The target was a ferredoxin, a member of the family of small iron-sulfur proteins that carry electrons. The site lay toward its C-terminal end, where helical segments and a trailing loop present a mixture of charged and nonpolar side chains. The binder was a nanobody (VHH) of 119 residues.

Target sequence: MTHVVTEACIACKHTDCVDVCPTDAFRAGKNMLVIDPDECIDCAVCVAECPVEAIYAEEDVPPDQQEYLQLNADLAPRWPVISRKKPALPEAEHWGAVRDKRAMLDPRAENEESDENQAA

Starting nanobody: EVQLVESGGGVVQPGGSLRLSCAASGFTFSILEVYWYRQAAGIERELIASIPSSGSPYYVDSVKGRFTISRDNSENTMYLQMNSLRAEDTGLYYCATLTRIRGDLVVVWGQGTLVTVSS

Folding the sequences together gives this model.
Amino acid sequence: MTHVVTEACIACKHTDCVDVCPTDAFRAGKNMLVIDPDECIDCAVCVAECPVEAIYAEEDVPPDQQEYLQLNADLAPRWPVISRKKPALPEAEHWGAVRDKRAMLDPRAENEESDENQAA
Amino acid sequence: EVQLVESGGGVVQPGGSLRLSCAASGFTFSILEVYWYRQAAGIERELIASIPSSGSPYYVDSVKGRFTISRDNSENTMYLQMNSLRAEDTGLYYCATLTRIRGDLVVVWGQGTLVTVSS
Repeated sequence: MTHVVTEACIACKHTDCVDVCPTDAFRAGKNMLVIDPDECIDCAVCVAECPVEAIYAEEDVPPDQQEYLQLNADLAPRWPVISRKKPALPEAEHWGAVRDKRAMLDPRAENEESDENQAA
Repeated sequence: EVQLVESGGGVVQPGGSLRLSCAASGFTFSILEVYWYRQAAGIERELIASIPSSGSPYYVDSVKGRFTISRDNSENTMYLQMNSLRAEDTGLYYCATLTRIRGDLVVVWGQGTLVTVSS
């Protein structure tokens, strides 16, 4: 059993949950976090820490957000471990109130190099 | 291995239109999601439009109503129609995909195509 980061995290990335995870199960993308289901010990401590209520126990994931179970599992191997809280994204207050953000998900890892082929 | 090749960039006047294309080729892959990114000089690459395999496309506010993302799955080709172009739209445009290759989910990038909007 695991926990799942869902849509509410997209474009917010408050990261309050990261500091309380005993196994460093969180992985960071450009605009979202995911939980590695293989590292999660199902302790549920992170659920209450999220200001936008993005984190659910696997069995509690809303029906309309079930796809995030697979997305967390698929993206976790691609994204770097995050073990310390960082500032939320610049517009997190705005995006915390917005629904239907699935298409906004940026698949890039947080540490993706951004300018190797910079235009002149 | 999967490759993306962008085309359709060029020089246009303000108010003009361009259609960017992104052709995917390779062996044994399926494209789940399509993205267009833009990078202006001195700025980090930004996501400007996306379209999942099912559901509505997303656009950042600065391009909403002017740009249209689409995909032709039969040709593995993705498009960005850009209308009412402005000087601030100048930059290097990249297509990217979230693609499943042999069970692995990977992001595939194109090399970019330059769009210059100037009078």

All structures and changes in binding described here were computed predictions, and none was measured. Residues are numbered sequentially along each chain, without an antibody numbering scheme. Each variant was made from, and compared with, the best design up to that point, called the baseline.

## Y58W and L105D

The first variant combined Y58W in CDR2 with L105D in CDR3. The binder's Tyr58 lay against target Ala103 and Met104, while its Leu105 rested on target Asp74 and made a backbone hydrogen bond to target Arg78. Once both substitutions were made, binding was expected to decrease sharply relative to the baseline.

The variant could not be placed reliably on the target. An aspartate beside target Asp74 could have brought like charges together, but its effect could not be separated from that of the bulkier tryptophan.

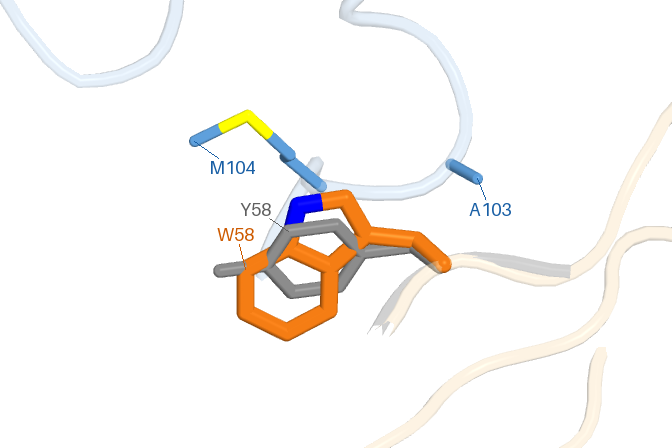
Y58W overlaid on the baseline pose near target Ala103 and Met104, with the old side chain in gray, the new one in orange and target residues in blue. Throughout, dashed lines are the polar contacts of just the one model drawn; the text counts only contacts that most of the models share.

## S50Y

Ser50, in CDR2, formed a hydrogen bond with the backbone of target Ala103. When the binder was modified by S50Y, its predicted affinity fell steeply.

No dependable arrangement of the complex emerged. Tyrosine retains a hydroxyl but holds it at the far end of a large ring, so it probably could neither reproduce serine's short bond nor fit so close to the target backbone.

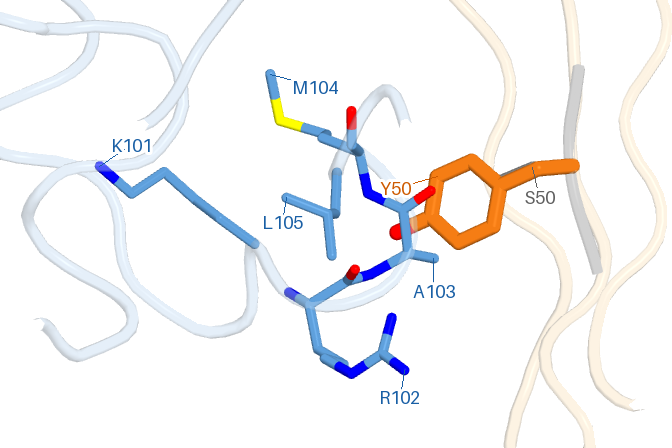
S50Y overlaid on the baseline pose beside target residues Lys101 to Leu105.

## E33L

E33L replaced the CDR1 glutamate that formed a salt bridge with target Arg102. With leucine in place, predicted binding was weaker than for the baseline.

The new contacts were too uncertain to describe. Leucine cannot pair with arginine's positive charge, which made loss of the salt bridge the likely cost.

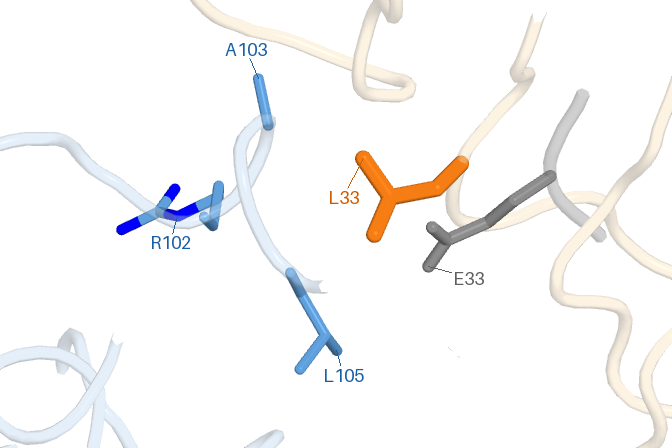
E33L with target Arg102, Ala103 and Leu105.

## E33N

E33N put a shorter, neutral amide in place of the same glutamate, the partner of target Arg102. With this substitution, the complex was predicted to form far less readily.

Again the binder had no well-defined placement. Taken with leucine, the result suggested that this position needed a negative charge and that polarity alone was insufficient. Why asparagine fared worse than leucine was unclear.

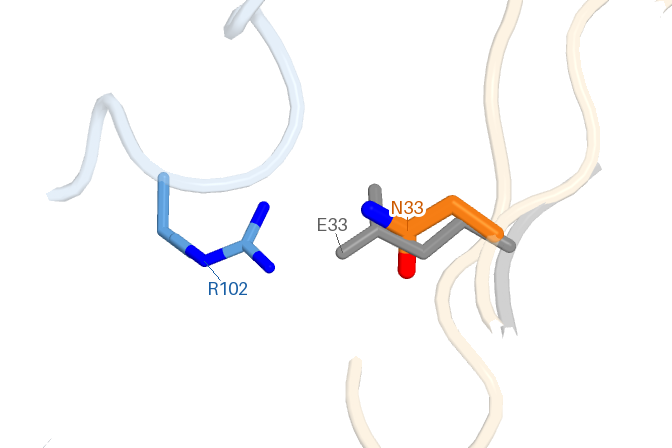
E33N overlaid on the baseline pose next to target Arg102.

## L98Q

L98Q changed a CDR3 leucine that only grazed target Pro107. Carrying glutamine there, the binder formed a modelled interaction much weaker than that of the baseline.

There was no trustworthy pose, and so slight an original contact did not explain so large a loss. The leucine may have supported the shape of CDR3, or a nonpolar environment that an amide would disturb.

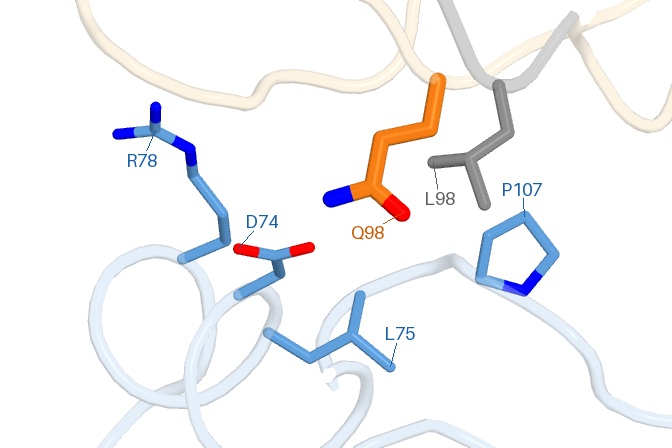
L98Q overlaid on the baseline pose with target Asp74, Leu75, Arg78 and Pro107.

## Y58F

Y58F removed just the hydroxyl from the binder ring that lay against target Ala103 and Met104. Once that group was gone, binding was expected to decrease relative to the baseline.

The geometry of the complex was uncertain. Since phenylalanine preserves the ring, the hydroxyl appeared to matter, although no hydrogen bond from it to the target had been identified.

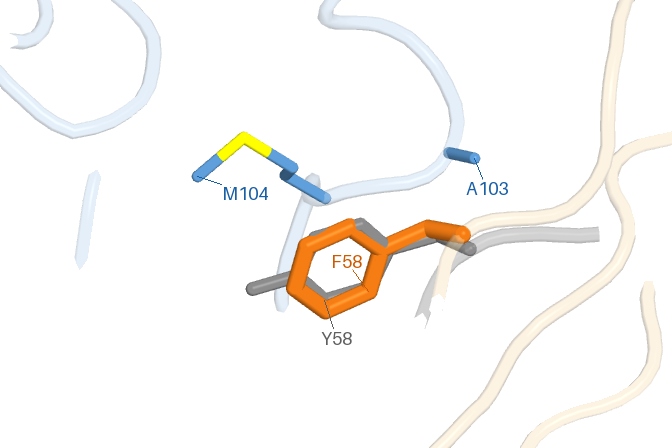
Y58F beside target Ala103 and Met104.

## D104W

Asp104, in CDR3, made only glancing contact with target Arg78. The binder was modified by D104W, and its predicted affinity held steady.

The tryptophan merely brushed target Pro77. The position seemed to lie at the rim of the interface, with room for a large ring but little for it to grip. The baseline kept its aspartate.

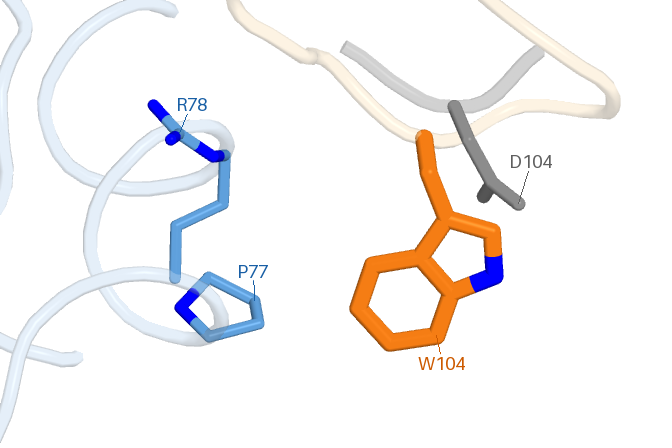
D104W near target Pro77 and Arg78.

## Y58M

Y58M exchanged the CDR2 ring resting on target Ala103 and Met104 for a flexible, sulfur-containing chain. With methionine in place, computed binding was weaker than for the baseline.

Its contacts could not be assigned with confidence. As with phenylalanine, hydrophobic character alone seemed unable to replace tyrosine's combination of a flat ring and a polar tip.

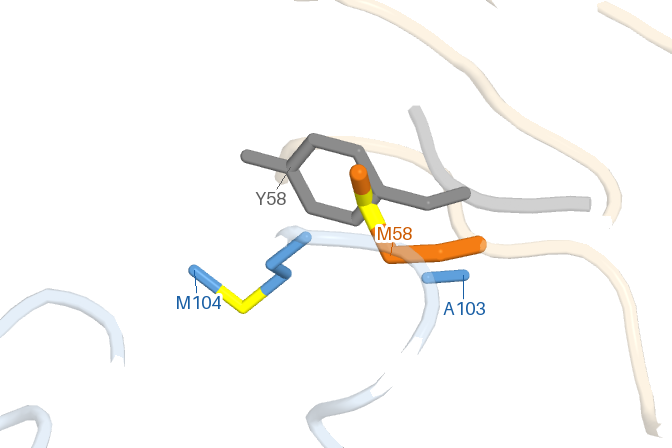
Y58M beside target Ala103 and Met104.

## R100H and L105W

R100H and L105W both altered CDR3. The binder's Arg100 formed a salt bridge with target Asp74, and its Leu105 leaned on that aspartate while making a backbone hydrogen bond to target Arg78. After the two substitutions, the complex was predicted to form much less readily.

No reliable binding geometry was found. Histidine, shorter and mostly neutral, may have lost the pairing with target Asp74, and tryptophan may have crowded the helix. Either or both could have been responsible.

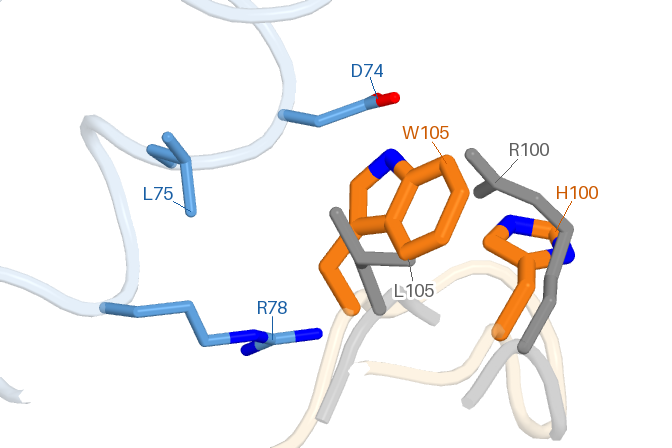
R100H and L105W overlaid on the baseline pose with target Asp74, Leu75 and Arg78.

## D104R

D104R reversed the charge of the CDR3 aspartate that lightly touched target Arg78. Carrying this arginine, the binder was predicted to interact more weakly than the baseline did.

The resulting pose was ambiguous. Because neutral tryptophan had been tolerated here, neither bulk nor loss of the acid was an obvious cause. Repulsion from target Arg78 was a more plausible one.

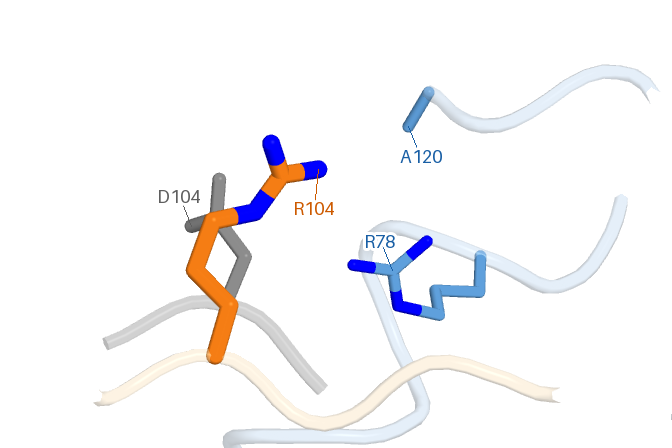
D104R with target Arg78 and Ala120.

## S50I

S50I placed a branched, nonpolar side chain where the binder's serine had bonded to the backbone of target Ala103. Once it was introduced, binding was expected to drop far below that of the baseline.

The prediction gave no firm picture of the interface. Isoleucine and tyrosine differ chemically, but both are larger than serine, so the two results pointed to a tight space suited to a small hydrogen-bonding residue.

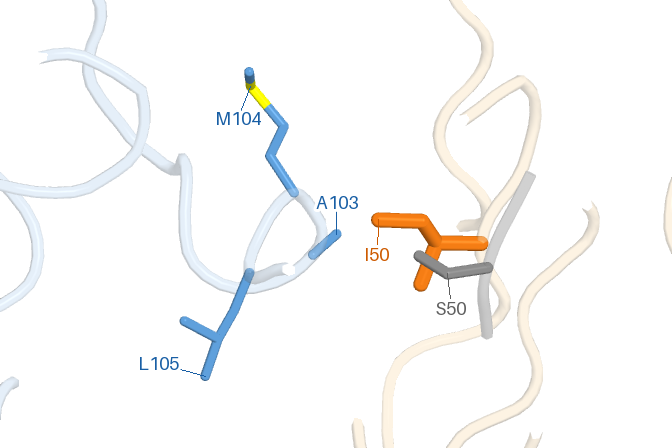
S50I with target Ala103, Met104 and Leu105.

## Y58D and L105K

Y58D and L105K put charges at two packing positions. The binder's Tyr58 had covered target Ala103 and Met104, and its Leu105 had contacted target Asp74 and, through a backbone hydrogen bond, Arg78. With the binder so modified, predicted affinity fell a long way.

The new side chains could not be located with any certainty. Lysine might in principle pair with target Asp74, but any such benefit was apparently outweighed, perhaps by lost packing at one or both positions.

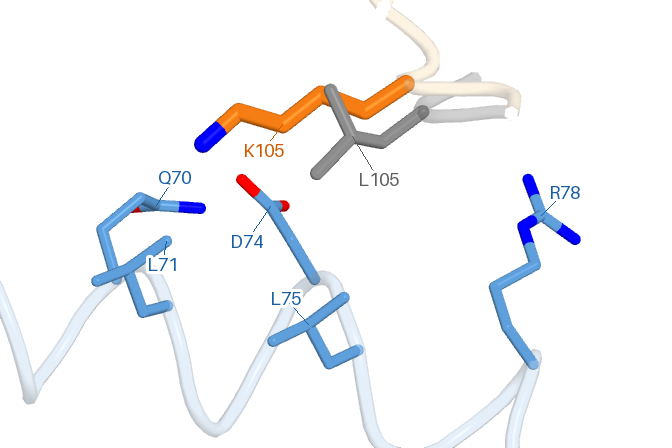
L105K overlaid on the baseline pose with target Gln70, Leu71, Asp74, Leu75 and Arg78.

## Y35I and R100Y

Y35I replaced the CDR1 tyrosine that sat against target Pro107, and R100Y replaced the CDR3 arginine paired with target Asp74. With both in place, predicted binding was much stronger than for the baseline, and this variant became the new baseline.

Ile35 kept the contact with target Pro107, while Tyr100 both hydrogen-bonded to target Asp74 and packed against it. Two unchanged binder residues also gained packing, framework Leu47 on target Asp106 and Leu98 on target Pro107. The smaller isoleucine may have let the target loop settle closer, while tyrosine offered the helix a broad face as well as a hydrogen bond. Neither substitution was tested alone, so the gain belonged to the pair.

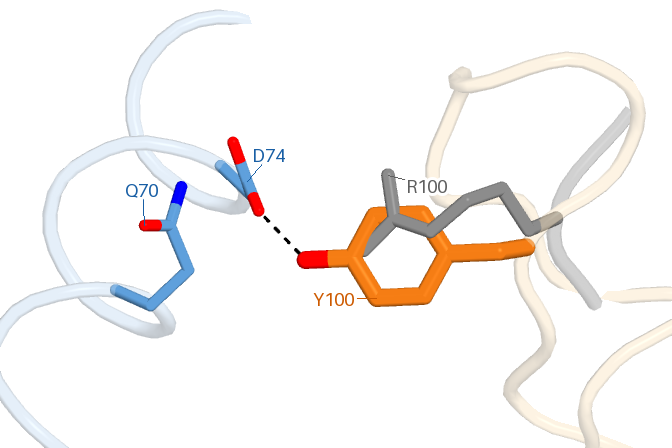
R100Y with target Gln70 and Asp74.

## L98T and L105V

L98T and L105V shortened two CDR3 leucines. In the new baseline, binder Leu98 lay on target Pro107, and binder Leu105 touched target Asp74 and Leu75 while keeping its backbone bond to Arg78. After these substitutions, the complex was expected to form far less readily.

No convincing pose was obtained. Threonine and valine both branch close to the backbone and may have fallen short of the surfaces that leucine reached. That reading agreed with the sensitivity of position 98 seen in L98Q, though each substitution's share was unknown.

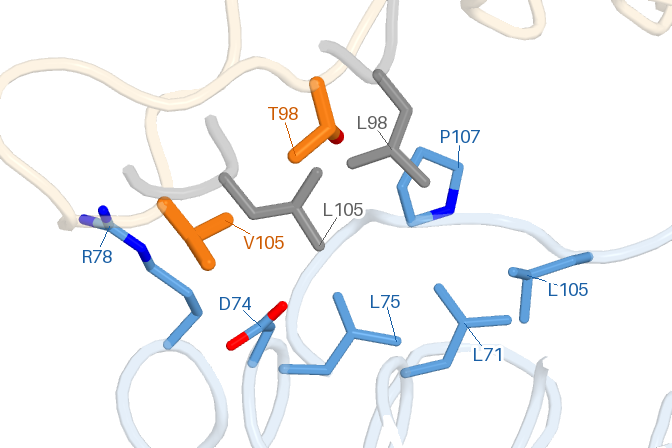
Binder substitutions L98T and L105V overlaid on the baseline pose with target Leu71, Asp74, Leu75, Arg78, Leu105 and Pro107.

## L32G

L32G removed a CDR1 side chain that only skimmed target Leu71 and Arg102. Carrying glycine, the binder formed a weaker predicted interaction than the baseline.

Gly32 made no consistent contact with the target. Beyond giving up those light contacts, glycine may have loosened the loop that held the binder's neighbouring Glu33 against target Arg102.

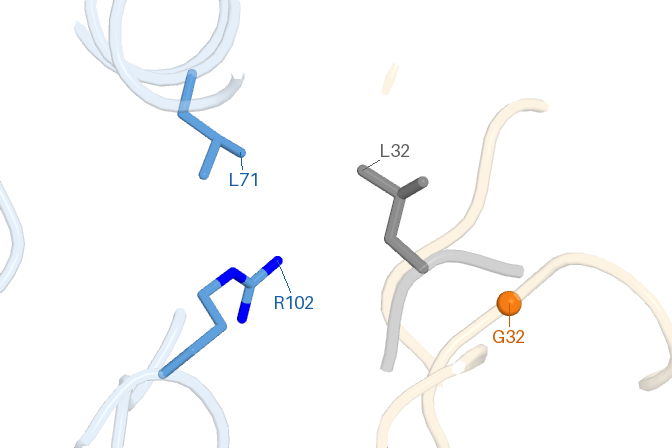
L32G near target Leu71 and Arg102.

## P52I

P52I changed the CDR2 proline that, in this baseline, rested against target Arg102 and Ala103. Once isoleucine was substituted, binding was expected to increase, and P52I was carried forward with Y35I and R100Y.

Ile52 touched the same two residues, so no new partner explained the gain. Its larger nonpolar side chain may have fitted them more closely, or removing proline may have relaxed the CDR2 backbone.

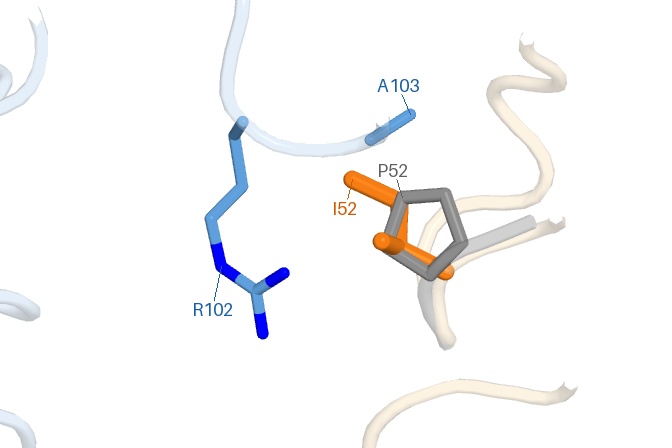
P52I beside target Arg102 and Ala103.

## E33D

E33D shortened the CDR1 acid paired with target Arg102 by one methylene group. The binder's predicted affinity rose with this modification, which joined the baseline.

Asp33 preserved the salt bridge, and its shorter chain may have held the carboxylate in place with less flexibility to lose. The contrast with similarly sized asparagine, although that was tested on an earlier baseline, supported the importance of the charge.

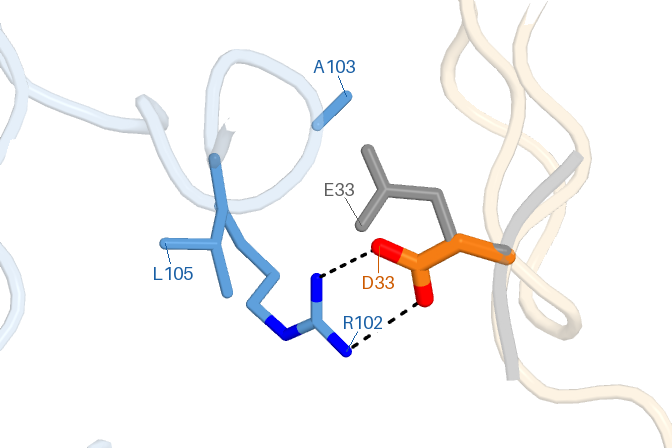
E33D with target Arg102, Ala103 and Leu105.

## F29S and V107F

F29S altered a CDR1 residue with no persistent target contact, and V107F enlarged a CDR3 valine lying against target Pro107. With both in place, predicted binding was about the same as for the baseline.

Ser29 likewise had no lasting contact, and binder Phe107 still lay on the proline. The larger ring seemed to add little, although opposing effects of the two substitutions could not be excluded. Neither was kept.

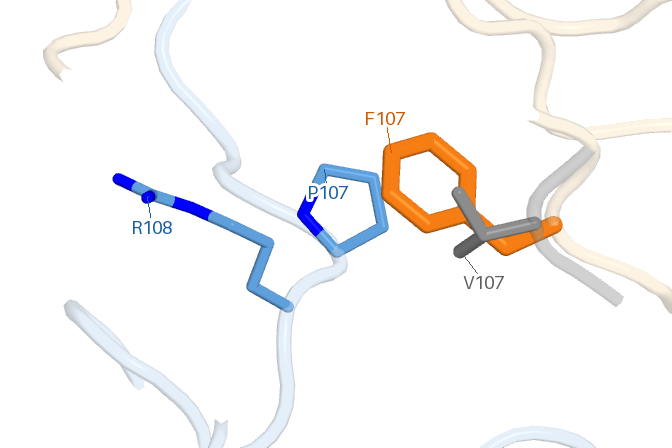
Binder substitution V107F beside target Pro107 and Arg108.

## The best design and what the target favored

The best design carried E33D, Y35I, P52I and R100Y. Its interface was modelled with confidence, and its predicted binding was far stronger than that of the starting nanobody.

Final sequence: EVQLVESGGGVVQPGGSLRLSCAASGFTFSILDVIWYRQAAGIERELIASIISSGSPYYVDSVKGRFTISRDNSENTMYLQMNSLRAEDTGLYYCATLTYIRGDLVVVWGQGTLVTVSS

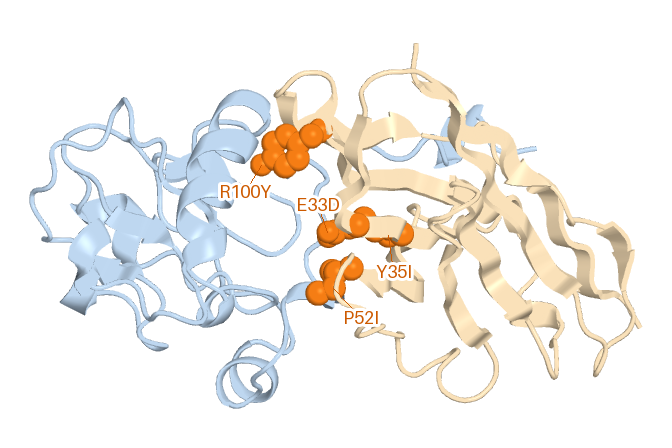
The whole final complex, with the target in pale blue, the binder in pale orange and the side chains that differ from the start as orange spheres.

Around target Arg102 to Met104, the predictions favored an acid at binder position 33, preferably aspartate, together with a small serine at 50, isoleucine at 52 and tyrosine at 58. Along the target helix bearing Asp74, Leu75 and Arg78, they favored leucine at binder position 105 and tyrosine at 100, although both positions were only ever changed alongside another.

Target Pro107 was best met by a nonpolar cluster of binder Ile35, Leu98 and Val107, with the evidence for Ile35 tied to Tyr100. The binder's framework residues Tyr37, Arg45, Leu47 and Trp109 held the flanking target Asp106 and Arg108, but were never varied.

The predictions argued against neutral residues at binder position 33, bulk at 50, replacing the tyrosine at 58, a polar residue at 98, glycine at 32 and a positive charge at 104. Overall, they favored a binder that met target Arg102 with a short acid, target Asp74 with a hydrogen-bond donor, and the nearby nonpolar surface with closely fitting aliphatic side chains.